User: The target is a DUF2190 family protein from Luteolibacter.

Target sequence: METYQDTPYHPFKEAVLDALLNKEGYLVELGTAADTVQIATSANNAIGVVAEKQEGNSHVTIRLLGKGGTVKVVAGGVIAKGGNVIWGTGGKVVNSATGNTIGRKLTQGNSADGDVIEIVDAFRTLA

Starting minibinder: DDDDNYVDEFVIFMVDKNDNLVSFMTVELDGDEIKVIQTNNKEFPEEALNEAKKLIRKRKRGKIKPKGKYKVYVDRVRRRRQ

The two are predicted to dock like this:
């Protein structure tokens, strides 16, 4: 019997070639063209995070959100362990007490802008 | 590198000359054994798949030289062990 094991990785085409180069850990959204992705421009549009990008490849491996487990993301500011995070400017994550959060920080200490952190992959809507 | 806390997974994918995704698979490397976890298509050229497996056994990412009208890529992803 076939048992589907849904992995969280899926390759997508970049909306602009190499726009996601060195953007591992940044949030992405669907672009307007078929099967494309681009840096997320709002919390409501984020579908995943850049997992692996190689220069010149038309497609980038995306780690889809909502699959559980943990995911590495880039912080856009100070986030304490346990902090809820949302989309921030440029596809980084920022701490927020409200909104459509995408996870909570697992890693110890406070982050700074540009730090790679690890979050629990769990969607929540906070009022 | 802390291999005890992470699993090596790889995404092998194939695109056509128009950059349409044709096929991809996710595999896990367990010692020297490559286990297919998920696939959306079974159409990989045998030679390209064999070259992808060589990269995977070395835990490397890369691009496989084009065979005919397709490009094949290997991305390396790591996930925290459950």
């Amino acid at each position: 019997m076939e048992t589907y094991q849904d992995t969280p990785y899926h390759p997508f085409k970049e909306a602009v070639l190499d726009a996601l180069l060195n953007k591992e850990g940044y949030l992405v959204e669907l672009g307007t063209a078929a099967d494309t992705v681009q840096i997320a421009t709002s919390a409501n549009n984020a579908i995943g995070v850049v997992a692996e990008k190689q220069e010149g490849n038309s497609h980038v491996t995306i780690r889809l959100l909502g699959k559980g487990g943990t995911v590495k993301v880039v912080a856009g500011g100070v986030i304490a362990k346990g902090g809820n995070v949302i989309w921030g400017t440029g596809g980084k994550v920022v701490n927020s007490a409200t909104g459509n959060t995408i996870g909570r920080k697992l890693t110890q200490g406070n982050s700074a802008d540009g730090d790679v952190i690890e979050i629990v992959d769990a969607f929540r809507t906070l009022a | 590198d802390d291999d005890d806390n992470y699993v090596d997974e790889f995404v092998i994918f194939m695109v056509d000359k128009n950059d349409n995704l044709v096929s991809f698979m996710t595999v896990e490397l367990d010692g020297d054994e490559i286990k297919v976890i998920q696939t959306n298509n079974k159409e990989f050229p045998e030679e390209a798949l064999n070259e992808a497996k060589k990269l995977i056994r070395k835990r490397k990412r890369g691009k496989i030289k084009p065979k005919g009208k397709y490009k094949v890529y290997v991305d390396r992803v790591r996930r925290r062990r459950q």

All structures and binding outcomes here are computed predictions, not measurements.

The first trial makes p.Val15Ile and p.Thr26Val in the binder. What happens?

Reply: It scores above the starting design, and both mutations carry forward. In the first strand, Ile15 rests on target His59, as valine did. In the second, Val26 gives up threonine's hydrogen bond to target Thr7 but packs against both Thr7 and Tyr9. A nonpolar side chain may suit that aromatic neighbor, though either mutation could be responsible.

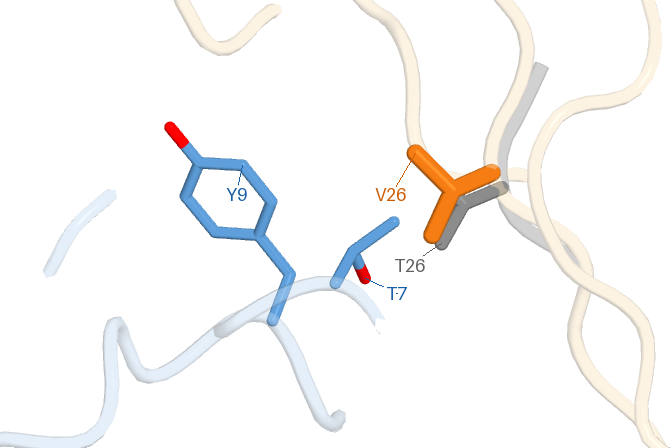
This close-up shows p.Thr26Val with target Thr7 and Tyr9, with the old side chain gray, the new one orange and target residues blue. These views use one predicted model apiece and draw its polar contacts as dashes; the text follows the consensus of the predictions, so the two can differ.

User: What about p.Lys35Gln, p.Asp75Pro and p.Arg78Ala?

Reply: That is a large predicted loss against the best design so far. In the fifth strand, Pro75 cannot make aspartate's hydrogen bonds to target Gln54 and Thr61, and binder Val74 loses its backbone bond to Gln54. Proline, which fits strands poorly, is the likely cause. Ala78 adds a backbone bond to target Tyr9, while position 35 has no lasting contact either way.

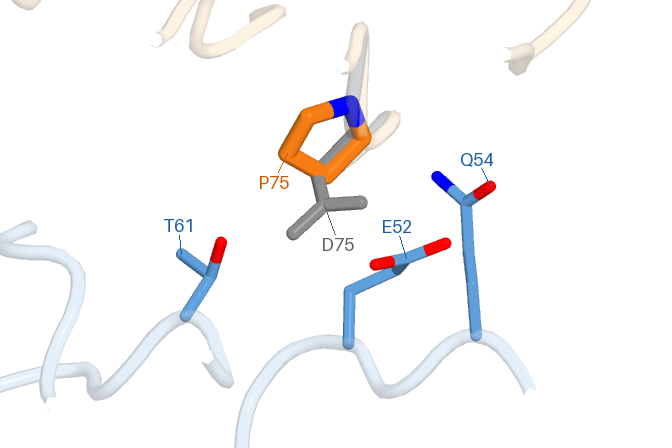
Here p.Asp75Pro appears with target Glu52, Gln54 and Thr61.

User: And p.Phe13Ser with p.Phe24His?

Reply: The prediction is about level, so neither is kept. Ser13 loses the ring's contacts with target Asn57 and His59, His24 loses target His10, and both still touch Pro11. Binder Tyr73 picks up target Gln54, but the contacts don't fully explain the tolerance.

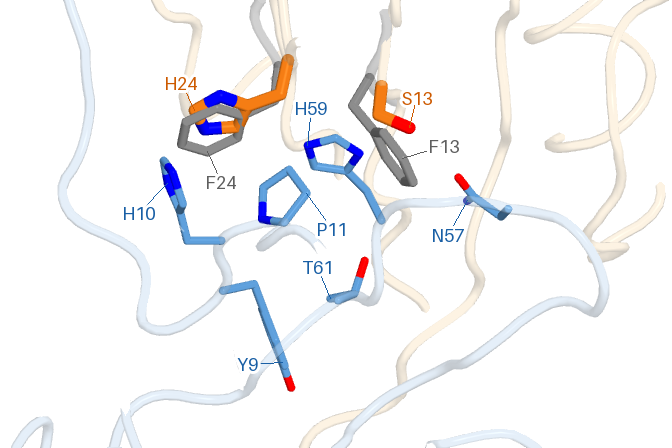
The view shows p.Phe13Ser and p.Phe24His near target His10, Pro11, Asn57 and His59.

User: How do p.Tyr73Leu and p.Arg78Tyr fare?

Reply: They score far below the best design so far. Tyr73 lay against target Asn57, which the smaller leucine only grazes, and binder Phe13 loses Asn57 too. Tyr78 gains packing on target Lys72 and a hydrogen bond to Glu118, so the uncovering of Asn57 is one possible explanation.

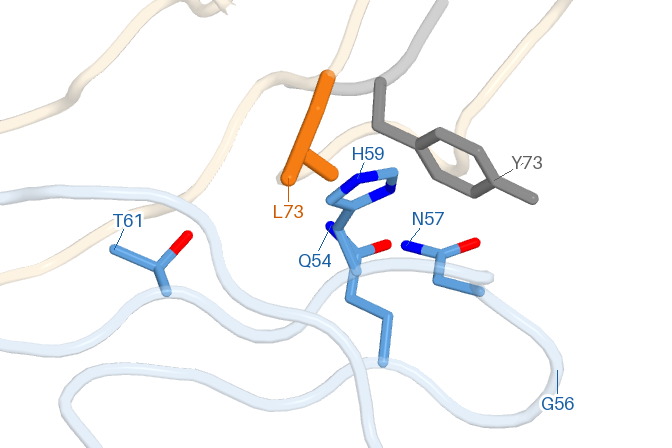
Shown is p.Tyr73Leu with target Gln54, Asn57, His59 and Thr61.

User: What do p.Glu33Gln, p.Val36Ser and p.Arg76Ala do?

Reply: The design is predicted to bind worse. None of these positions makes more than glancing contact, although binder Asp19 loses its hydrogen bond to target Ser58. The effect may be indirect, since serine and alanine favor strands less than the residues they replace.

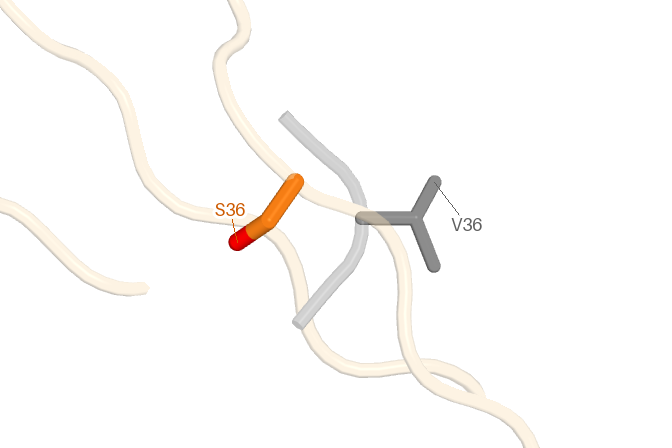
With the old binder overlaid on the new pose, p.Val36Ser has no target residue close enough to draw.

User: What if p.Ile37Val accompanies p.Asp75Pro?

Reply: The pair comes out far behind in the prediction. In the third strand, Val37 keeps the backbone pairing with target Gln5 but no longer packs on Gln5 or Thr7. Pro75 again removes the hydrogen bonds to target Gln54 and Thr61, and binder Val74 again lets go of Gln54, though Gly62 gains a backbone bond there. The repetition points toward proline without isolating it.

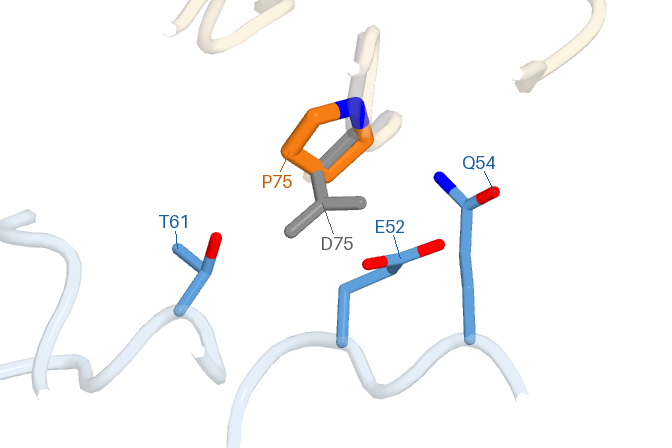
Target Glu52, Gln54 and Thr61 are drawn around p.Asp75Pro.

User: Next come p.Phe24Trp, p.Ile37Leu and p.Arg61Ser.

Reply: These bring a predicted gain, and all three join the best design so far. Trp24 covers target His10 and Pro11 as phenylalanine did, and Leu37 keeps the backbone pairing with Gln5 and the packing on Thr7. In a loop, Ser61 trades arginine's salt bridge with target Glu52 for a hydrogen bond, while binder Gly62 gains a backbone bond to target Gln54. A small side chain may let the loop settle closer, but no single mutation can take the credit.

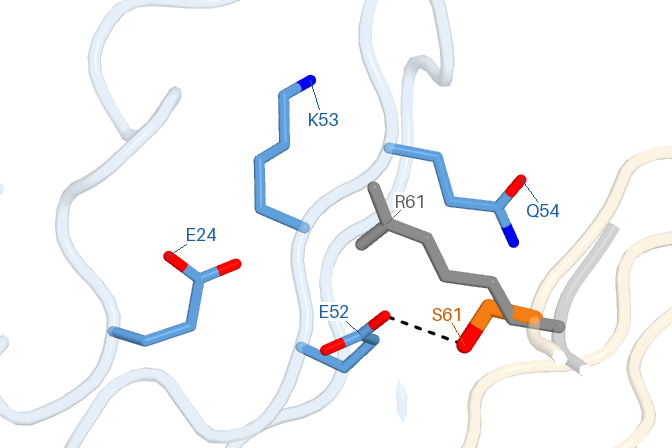
This view shows p.Arg61Ser with target Glu52, Lys53 and Gln54.

User: From there, what about p.Ser61Tyr and p.Asp75Thr?

Reply: They are predicted to bind much worse. Tyr61 touches target Glu52 without serine's hydrogen bond, and Thr75 bonds to target Thr61 but not Gln54. Backbone bonds from binder Gly62 to target Gln54 and from binder Arg78 to target Tyr9 also vanish. Packing seems a poor substitute for these polar links.

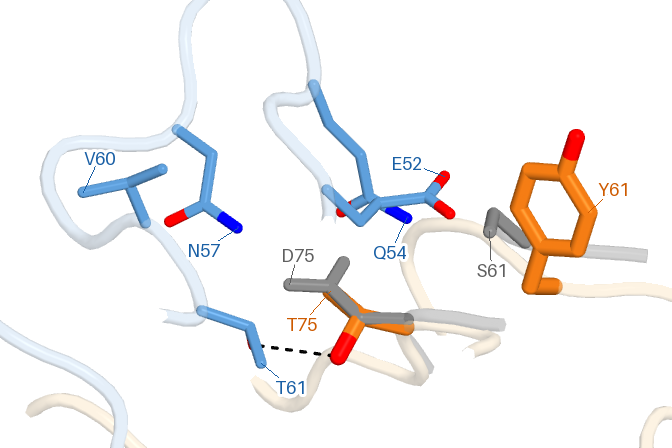
Both p.Asp75Thr and p.Ser61Tyr appear beside target Glu52, Gln54 and Thr61.

User: And p.Phe13Tyr, p.Glu51Lys and p.Asp75Asn?

Reply: This trial scores below the best design so far. Tyr13 adds hydrogen bonds to target Asn57 and the His59 backbone, Asn75 keeps aspartate's bonds, and position 51, in the helix, stays off the interface. However, binder Leu37 and Val74 lose their backbone bonds to target Gln5 and Gln54, respectively, which may outweigh the additions.

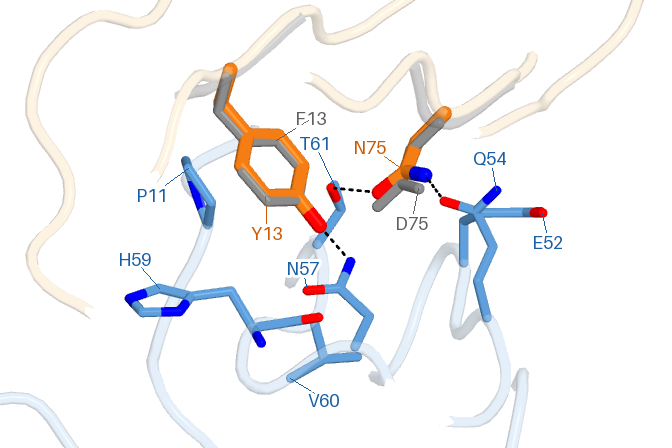
Here p.Phe13Tyr and p.Asp75Asn are shown with target Gln54, Asn57, His59 and Thr61.

User: What happens with p.Glu9Asp and p.Lys63Glu?

Reply: The predicted result is essentially unchanged, and neither carries forward. Asp9 sits more firmly against target Tyr9 than glutamate did. Position 63 only brushes target Gln54 with either charge, which may be why the reversal is tolerated.

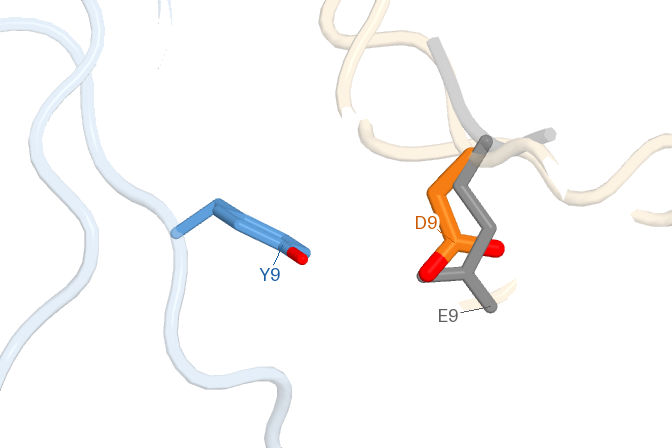
The close-up shows p.Glu9Asp beside target Tyr9.

User: How about p.Trp24Ser and p.Gly62His?

Reply: They come out behind in the prediction. Ser24 touches target Pro11 but cannot reach His10. His62 keeps the backbone bond to target Gln54, and binder Lys63 adds another. Since His24 also lost target His10 in a trial that stayed level, that contact alone is an unlikely explanation. Losing the ring altogether, or glycine's flexibility, could matter.

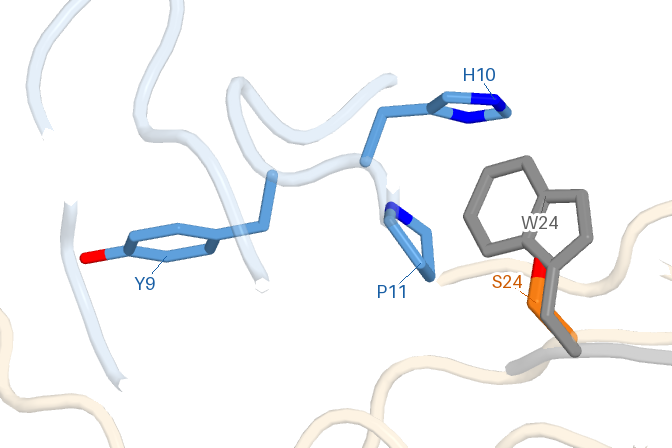
Target Tyr9, His10 and Pro11 accompany p.Trp24Ser.

User: What about p.Leu37Phe, p.Val74Ala and p.Arg76Phe?

Reply: The predicted loss is large. Phe37 retains the backbone pairing with target Gln5 but stops packing on Thr7. Ala74 keeps its backbone bond to target Gln54, and position 76 still only skims Glu52. Binder Tyr6 also slips off target Lys72 and Glu118, suggesting a wider shift.

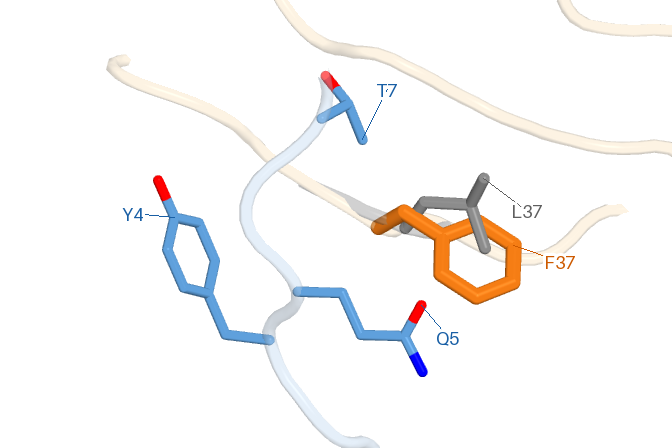
Shown is p.Leu37Phe with target Tyr4, Gln5 and Thr7.

User: And p.Ile15Thr with p.Val36Ile?

Reply: That design is predicted to bind worse. Thr15 still meets target His59, and position 36 makes no stable contact. Nearby, binder Phe13 loses target Asn57 and binder Asp19 loses its bond to Ser58, although binder Leu21 reaches His59. Threonine may be too polar to hold this patch together.

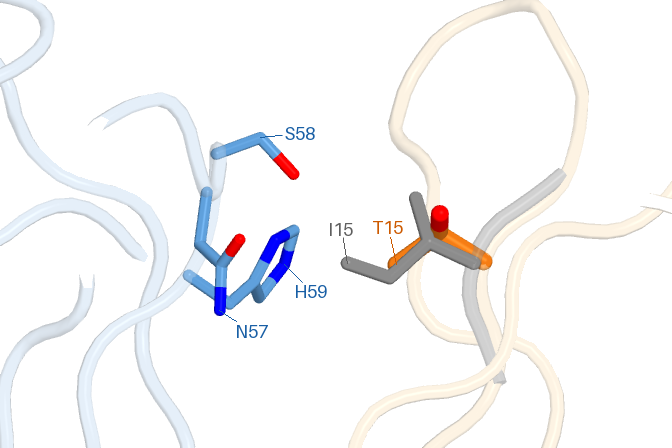
This view places p.Ile15Thr beside target Asn57, Ser58 and His59.

User: What do p.Leu21Ala, p.Leu37Phe and p.Arg76His give?

Reply: They score far below the best design so far. In its loop, Ala21 touches target His59, whereas leucine covered Pro11. Phe37 packs on target Thr7 this time but loses the backbone pairing with Gln5, and His76 hardly meets Glu52. Phenylalanine may be too bulky to keep both of leucine's contacts, though both its trials also replace binder Arg76.

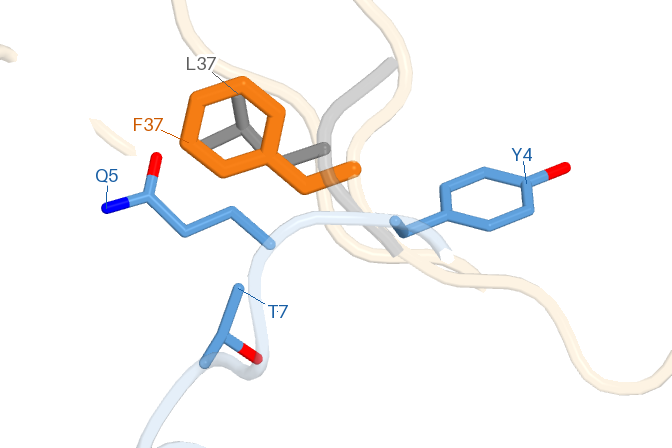
Target Tyr4, Gln5 and Thr7 are drawn with p.Leu37Phe.

User: How do p.Gln38His, p.Lys71Val and p.Asp75Asn compare?

Reply: The result is a predicted loss. In the third strand, Gln38 hydrogen-bonded to target Asp6 and Thr7, while histidine makes only faint contact. Asn75 bonds to target Thr61 and the Glu52 backbone but drops Gln54, as does binder Val74. Position 71 remains out of contact. Two polar anchors weaken together, and either could explain the loss.

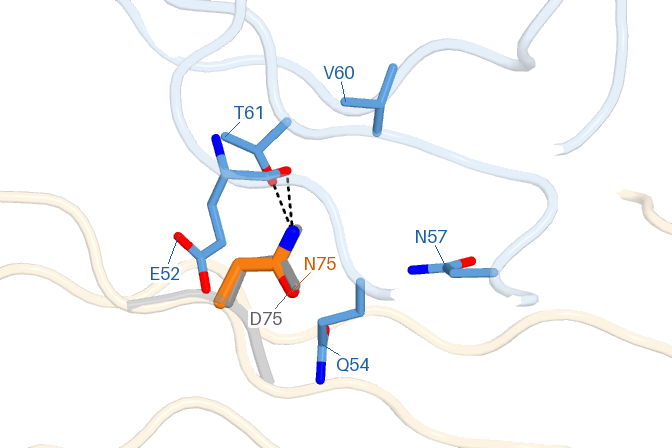
Here p.Asp75Asn appears with target Glu52, Gln54 and Thr61.

User: What about p.Asp19His and p.Arg76Asn?

Reply: The pair comes out behind in the prediction. His19 rests on target Ser58 without aspartate's hydrogen bond. Asn76 stays marginal to target Glu52, but binder Tyr6 loses target Lys72 and Glu118, despite new contacts from binder Val77 and Arg79. Every replacement of Arg76 so far accompanies a loss, hinting at an indirect role.

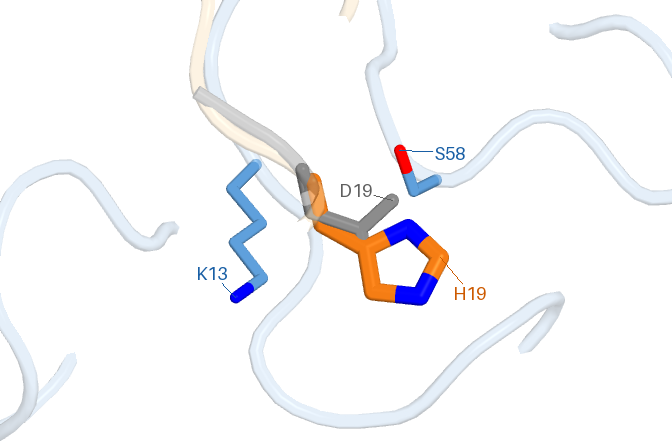
The close-up shows p.Asp19His with target Lys13 and Ser58.

User: And p.Gly62Met with p.Val74Pro?

Reply: They are predicted to bind far worse. Both positions keep their backbone bonds to target Gln54, yet binder Val11, Phe13 and Asp19 lose links to target Pro11, Asn57 and Ser58, respectively. Replacing a flexible glycine or putting proline in a strand could distort the binder's sheet.

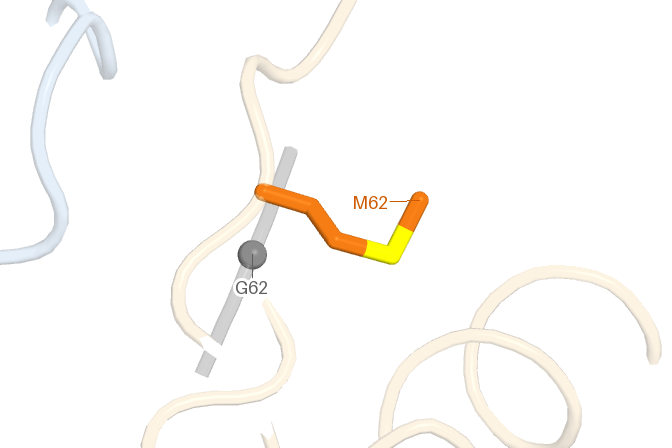
With the old binder superimposed on the new pose, p.Gly62Met has no target residue near enough to show.

User: What happens with p.Gln38Glu and p.Val77Tyr?

Reply: This trial scores above the best design so far, and both mutations are kept. In the fifth strand, Val77 touched only target Tyr9, whereas tyrosine also reaches Ala51, Arg63 and Lys72 and hydrogen-bonds to the Lys72 backbone. Glu38 preserves the bonds to target Thr7 but puts a like charge near Asp6. Binder Glu9 gains a bond to target Tyr9, while a few contacts fade, including binder Trp24's with target Pro11. The broader reach of Tyr77 plausibly drives the gain, though it is not tested alone.

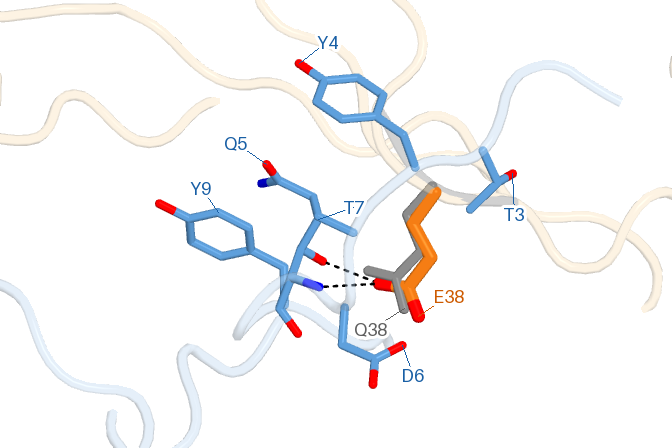
This view shows p.Gln38Glu with target Gln5, Asp6, Thr7 and Tyr9.

User: Which design is best overall, and what does this target want?

Reply: The best combines p.Val15Ile, p.Phe24Trp, p.Thr26Val, p.Ile37Leu, p.Gln38Glu, p.Arg61Ser and p.Val77Tyr. It scores far above the start, with a confidently predicted interface.

Final sequence: DDDDNYVDEFVIFMIDKNDNLVSWMVVELDGDEIKVLETNNKEFPEEALNEAKKLIRKRKSGKIKPKGKYKVYVDRYRRRRQ

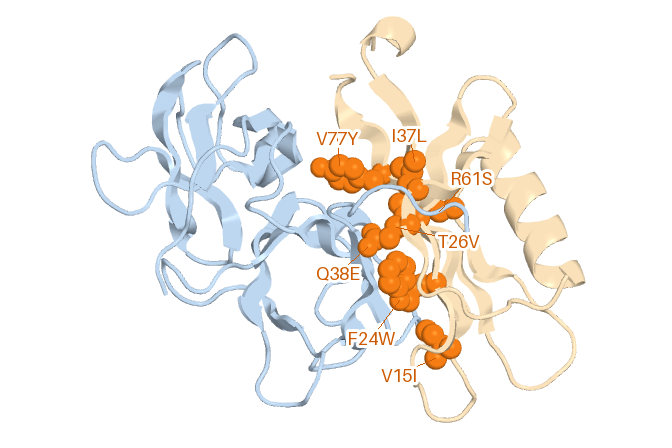
The whole final complex shows the target in pale blue, the binder in pale orange and side chains that differ from the start as orange spheres.

The predictions favor nonpolar cover over target Thr7, Tyr9, His10, Pro11 and His59, supplied by binder Val11, Phe13, Ile15, Leu21, Trp24, Val26 and Leu37, although positions 13 and 24 show some tolerance. They also favor tyrosine at binder position 73, against target Asn57, and at 77, reaching from target Tyr9 to Lys72.

Around target Glu52, Gln54 and Thr61, they favor hydrogen bonding from binder Ser61 and Asp75 and the backbones of Gly62 and Val74. Aspartate stays at 75 in every leading design despite the target's nearby negative charge. Binder Asp19 bonds to target Ser58, glutamine or glutamate at binder position 38 to target Thr7, and binder Tyr6 and Arg80 to target Glu118.

The predictions disfavor designs with proline in the fifth strand, phenylalanine at binder position 37, or replacements for binder Gly62, Asp75 or Arg76. Because the mutations always come in groups, each of these preferences remains an inference.